# Side-chain preferences of a nanobody modelled against a Death-on-curing family protein

The target was a bacterial Death-on-curing family protein: MSRDYLTTADVLGLHAILLERYGGASGIRDMGAVESSVYRPQCGYYADIVEEACALMESLLINQPFVDGNKRTAFAAFDVFLRINGKHLKMDSVRLYTLLMHWIGLPPSMRLQNMIHDIRPCVSE

The starting binder was a nanobody (VHH): QLQLVESGGGLVQAGGSMRLSCAASRNTYIYVVGWHRQAPGKQRELVAKIELDFTDYADSVKGRFTISRDNTKNTVYLQMNSLKVEDTAVYYCAAFRLESTPEYWGQGTQVTVSS

Modelled complex:
């Protein structure tokens, strides 16, 4: 089965929904950062959906392409990507928030591998 | 192309309950999915929508109708309680992908509420 990847339009739509629901300043700081984040999981480098999903989330977290709502959008994109490909994350929101803050604090060379390690046991069919 | 098929309609007495189903040909989580209705001689109106895990309702159905999504069955439901004669309409399931212009529509299911 081919992977259903998110588009730039999908990520922009998620961001808009989340701003409407949670508040925050509107605006895109760097559209190229949105585009590169969307394409990263599709580059052929990653071995499976968990790696692809984590790469998408990390890029949005680090590139911060929006004026506001980057963390919330990054996780939403990750979560939607898993769900539309028949996977879901089994993790409570408190633990997830704790992990997100931890990942942001990691050195860049370690971050993606740690995200994958933390996420993989919690992804199911 | 996303295909949507509604079911669950029929005849029900006022005060009763009914659940409509919208079966989709694929996972709908990246879509905004809504239930619309069209009564005879009236324009089609949105009654409920779900986007991600957020739900919204028209004032006329708030507190009586509940929209929900079962991602394992690719199905969106509309639970309708405390039905009124005014709820009589053809109910349509519709979906569009986030920030997308193409909309997908089902063929509709009739709900008739008798007094």
């Amino acid at each position: 089965m081919s992977r259903d990847y998110l588009t730039t339009a999908d990520v922009l739509g998620l961001h808009a929904i989340l701003l409407e629901r949670y508040g925050g300043a509107s605006g895109i700081r760097d559209m190229g950062a949105v585009e590169s984040s969307v394409y990263r999981p599709q580059c052929g480098y990653y071995a499976d959906i968990v790696e692809e999903a984590c790469a998408l989330m990390e890029s949005l977290l680090i590139n911060q392409p929006f004026v506001d709502g980057n963390k919330r959008t990054a996780f939403a994109a990750f979560d939607v990507f898993l769900r539309i490909n028949g996977k879901h994350l089994k993790m409570d929101s408190v633990r997830l928030y704790t992990l997100l803050m931890h990942w942001i604090g990691l050195p860049p060379s370690m971050r993606l591998q740690n995200m994958i390690h933390d996420i993989r046991p919690c992804v199911s069919e | 192309q996303l295909q949507l098929v509604e079911s669950g309609g029929g005849l029900v007495q006022a005060g009763g309950s009914m659940r409509l189903s919208c079966a989709a040909s694929r996972n709908t989580y990246i879509y905004v999915v809504g239930w619309h209705r069209q009564a005879p001689g009236k324009q089609r109106e949105l009654v409920a929508k779900i986007e991600l895990d957020f739900t919204d309702y028209a004032d006329s159905v708030k507190g009586r109708f509940t929209i929900s999504r079962d991602n394992t069955k690719n199905t969106v439901y509309l639970q309708m309680n405390s039905l009124k004669v005014e709820d009589t309409a053809v109910y349509y399931c519709a979906a569009f992908r986030l920030e997308s212009t193409p909309e997908y529509w089902g063929q509709g299911t009739q709900v008739t509420v008798s007094s």

The site was largely helical. Target residues L14, I17, L18, Y22, V80 and I84 offered nonpolar surface, interspersed with the charged D10, E20, R21 and R83. Numbering is sequential along each chain and follows no antibody scheme.

All structures and binding outcomes were computed rather than measured. Each step mutated the baseline, the best design up to that point, and was compared with it.

## Contacts across the three loops

Step 1, Y29→W in CDR1, made the modelled interaction much weaker. The tyrosine had rested against target V80 and R83, whereas the mutant could not be placed reliably. The larger indole may have fitted that surface poorly.

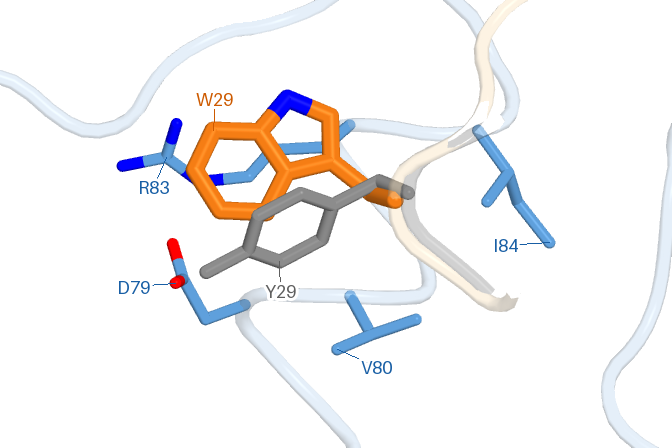
Y29→W is shown with the old side chain in gray, the new one in orange, and target D79, V80, R83 and I84 in blue. Each close-up shows one of several predicted models, with close polar atoms joined by dashes; the text counts only contacts that most of the models share.

In step 2, R97→I in CDR3 greatly weakened the modelled interaction. The arginine had formed a salt bridge with target D10, which a short, uncharged isoleucine cannot do. Losing that pairing plausibly explained why no dependable binding arrangement emerged.

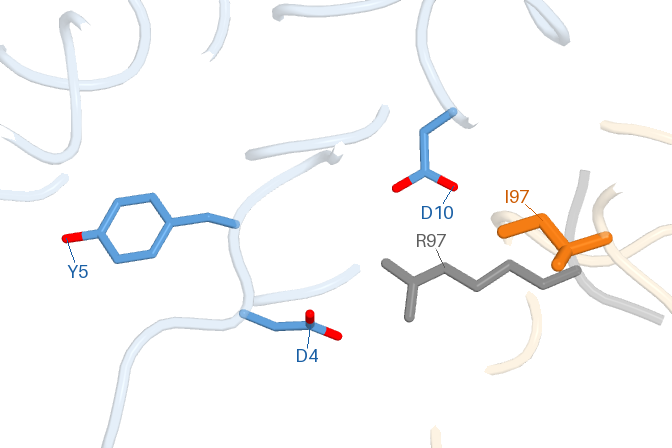
R97→I is laid onto the earlier design's pose beside target D4, Y5 and D10.

With N27→Y in CDR1, step 3 gave a far weaker modelled interaction. The asparagine had hydrogen-bonded to the backbone of target R83 and leaned on I84. The mutant's placement was uncertain, but a tyrosine probably holds its polar group too far out to reproduce that bond.

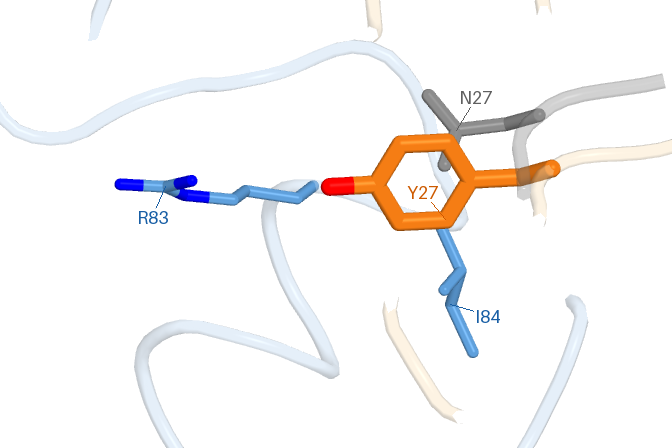
N27→Y is shown with target R83 and I84.

Step 4 introduced F54→Y in CDR2, and the modelled interaction weakened sharply. The phenyl ring had sat among target I17, L18, R21 and Y22. Adding a hydroxyl left no well-defined complex, perhaps because a polar group was costly to bury in these largely hydrophobic surroundings.

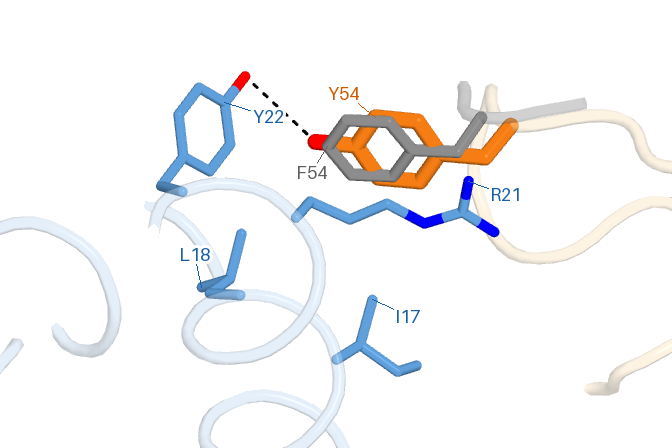
F54→Y is shown with target I17, L18, R21 and Y22.

## CDR2 and CDR3 along the target helix from A9 to Y22

Step 5, L98→K in CDR3, strengthened the modelled interaction and became the baseline. Leucine had lain against target G13, L14 and I17. Lysine kept the I17 contact and added a salt bridge to E20, as suits a hydrocarbon stem ending in a positive charge.

Contacts also shifted in CDR1. Binder Y29 reached target I84, and binder Y31 packed against and hydrogen-bonded to target D10. Binder N27 lost its hydrogen bond, and binder I30 left target D10 and V80. The gain therefore need not have come from the salt bridge alone.

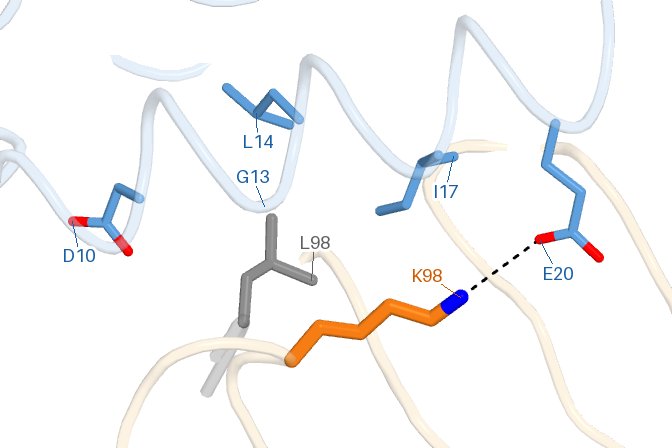
L98→K is shown with target D10, G13, L14, I17 and E20.

The CDR2 pair E51→Y and L52→M made the modelled interaction much weaker in step 6. E51 had touched target I17 and formed a salt bridge with R21, while L52 had covered target L14. The mutant had no reliable placement. The lost charge, the altered packing or both could have been responsible.

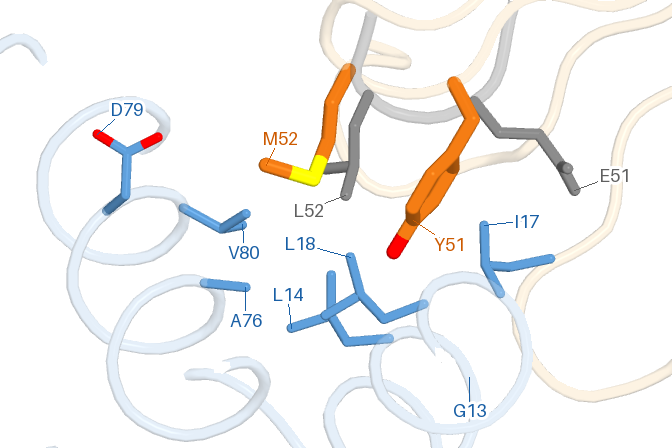
E51→Y and L52→M are shown with target G13, L14, I17, L18, A76, D79 and V80.

Step 7 combined E99→R and S100→I in CDR3, greatly weakening the modelled interaction. E99 had only grazed target L12 and G13, and S100 had lacked a consistent partner. These sparse contacts did not explain why the mutant's position became uncertain, and neither mutation could be singled out.

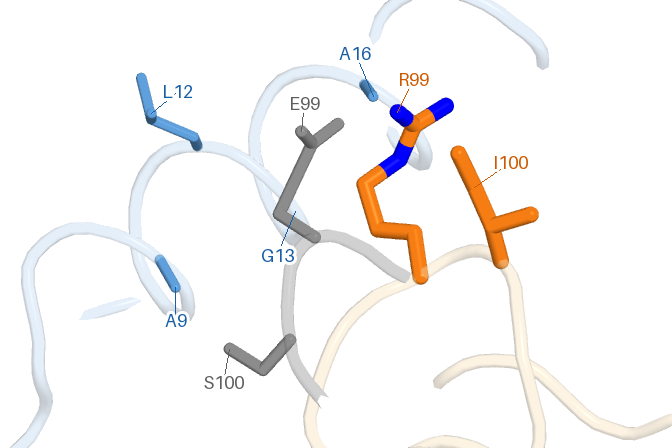
E99→R and S100→I are laid onto the earlier design's pose beside target A9, L12, G13 and A16.

In step 8, E51→Q in CDR2 left the modelled interaction far weaker. Glutamine still touched target I17, but a hydrogen bond replaced the salt bridge to R21. Packing of binder Y31 on target D10 and of binder K98 on target I17 also disappeared. Pairing with R21 apparently mattered more than relieving the glutamate's like-charge proximity to target E20.

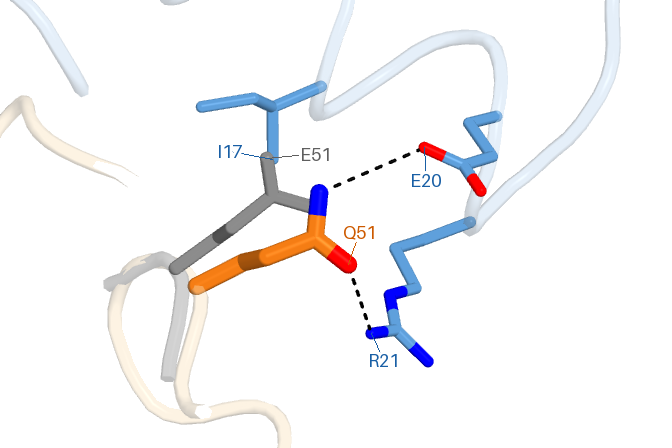
E51→Q is shown with target I17, E20 and R21.

Step 9 paired L52→V in CDR2 with S100→E in CDR3, and the modelled interaction became much weaker. No trustworthy arrangement was found. The shorter valine may have failed to reach target L14 as leucine had, although the new charge at position 100, previously without a stable contact, could also have contributed.

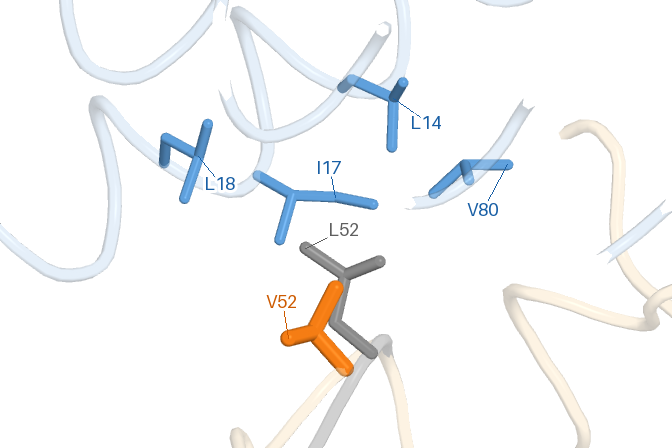
L52→V is laid onto the earlier design's pose beside target L14, I17, L18 and V80.

## Around target R83 and R21

Step 10 applied Y29→W to the K98 baseline and weakened the modelled interaction severely. Here the CDR1 tyrosine had contacted target I84 as well as V80 and R83. Tryptophan left the complex poorly defined in both backgrounds, suggesting that this position needed more than just an aromatic ring.

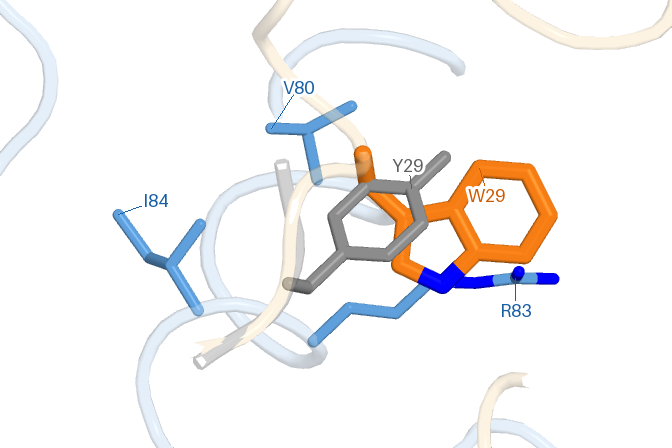
Y29→W is laid onto the earlier design's pose beside target V80, R83 and I84.

After D56→Y in CDR2 at step 11, the modelled interaction was far weaker. The aspartate had supplied a second salt bridge to target R21, and the mutant could not be positioned with confidence. Together with step 8, this suggested that R21 was best met by both acidic side chains.

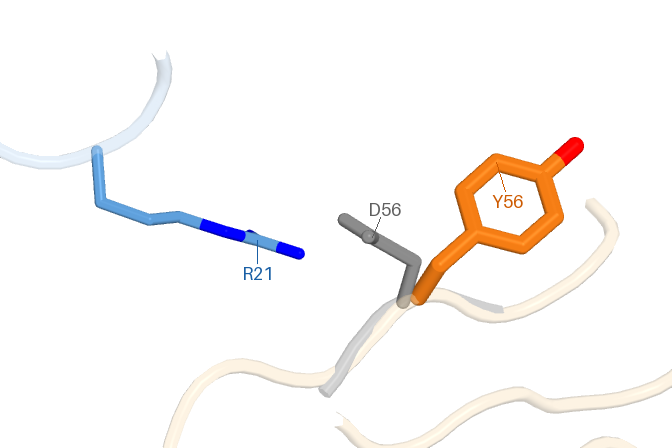
D56→Y is laid onto the earlier design's pose beside target R21.

## CDR3 and CDR1 near target D10 and L14

Step 12, K98→M with E99→G in CDR3, produced a stronger modelled interaction, and both mutations entered the baseline. Methionine gave up the salt bridge to target E20 but lay against both L14 and I17. Glycine only brushed target A9 and G13, much as the glutamate had brushed L12 and G13.

Binder I30 meanwhile gained contacts with target D10, V80 and I84, while binder Y29 lost target I84 and binder Y31 lost target D10. Better nonpolar packing may have outweighed the lost polar contacts, but neither mutation was tested alone.

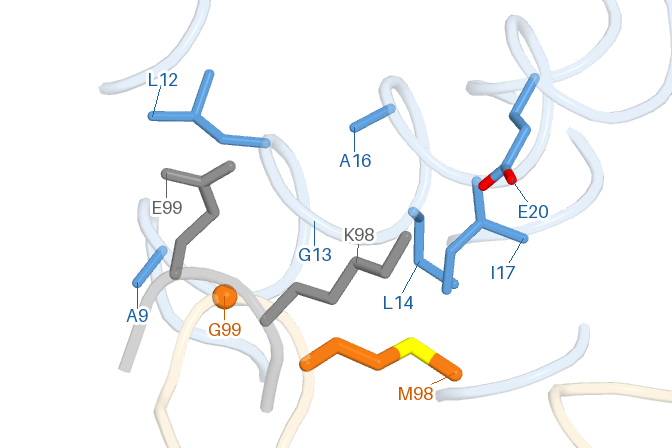
K98→M and E99→G are shown with target A9, L12, G13, L14, A16, I17 and E20.

In step 13, F96→R in CDR3 made the modelled interaction much stronger and was carried forward. Neither side chain held a consistent contact with the target, and the only contact gained was between binder I30 and target L14. An indirect effect on loop shape was possible, but the contacts did not explain so large a gain.

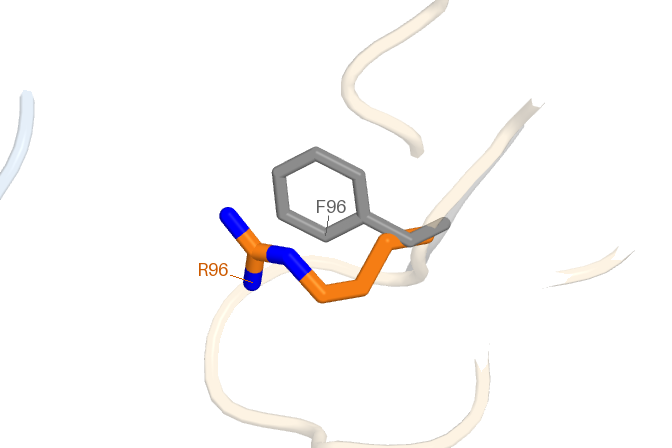
F96→R is shown with no target residue close enough to be drawn.

Step 14 made I30→D in CDR1, and the modelled interaction weakened greatly. The isoleucine had spanned target D10, L14, V80 and I84, while the mutant found no convincing placement. A carboxylate would probably be unfavorable both against the hydrophobic residues and beside the acidic D10.

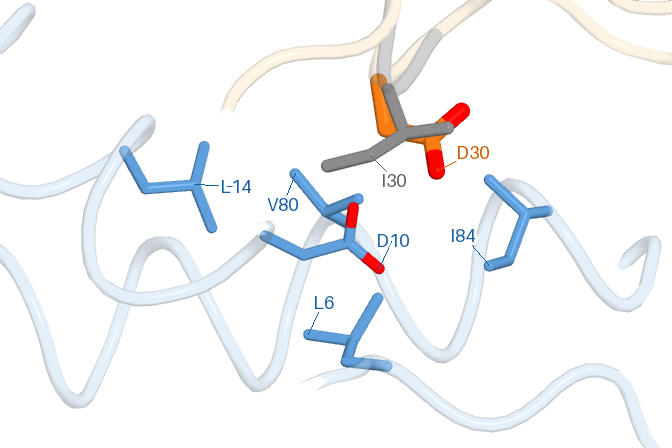
I30→D is laid onto the earlier design's pose beside target L6, D10, L14, V80 and I84.

R97→N in CDR3 gave a much weaker modelled interaction in step 15. The salt bridge to target D10 dwindled to a glancing contact. CDR1 also rearranged: N27 exchanged its bond to the target R83 backbone, which the baseline had regained, for bonds to target D4 and the I84 backbone. Binder T28 met target I84, and binder Y29 left target V80 and R83. As in step 2, the positive charge appeared important.

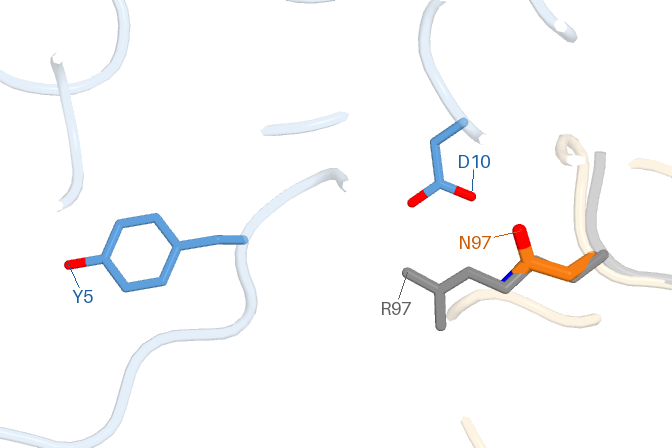
R97→N is shown with target Y5 and D10.

Step 16, I30→E in CDR1, weakened the modelled interaction sharply. Glutamate kept only target I84, losing D10, L14 and V80. Binder M98 moved from target G13 onto D10 and V80, binder F54 gained target L18, and binder N27 lost target I84. Both acids thus fared poorly at position 30, pointing to charge rather than length as the likely problem.

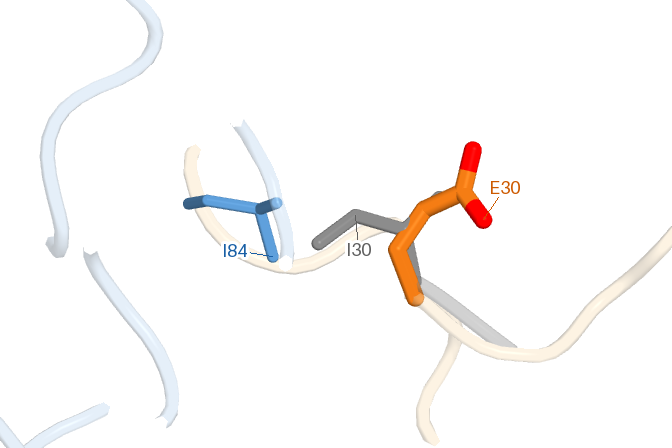
I30→E is shown beside target I84, with the old binder laid onto the new pose.

## The interface as a whole

The best design was that of step 13: QLQLVESGGGLVQAGGSMRLSCAASRNTYIYVVGWHRQAPGKQRELVAKIELDFTDYADSVKGRFTISRDNTKNTVYLQMNSLKVEDTAVYYCAARRMGSTPEYWGQGTQVTVSS

It differed from the start by F96→R, L98→M and E99→G. Its modelled interaction was much stronger than the start's, and its interface was predicted with confidence.

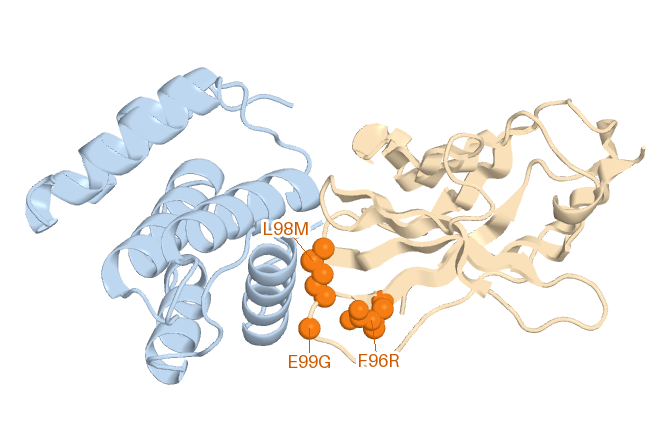
The final complex is shown with the target in pale blue, the binder in pale orange, and side chains that differ from the start as orange spheres.

The predictions favored a binder with hydrophobic packing flanked by complementary charges. Binder I30, L52, F54 and M98 covered the target surface around L14, I17, Y22, V80 and I84. Acidic E51 and D56 paired with target R21, and basic R97 with target D10. Near target R83, a small amide at binder position 27 and tyrosine at 29 were preferred. Arginine at 96 was favored without steady target contact, and glycine at 99 was supported only together with M98.

The predictions disfavored removing the salt bridges to target D10 or R21, placing an acid at binder position 30, and substituting larger aromatic side chains at 27, 29 or 54, even when the addition was a single hydroxyl.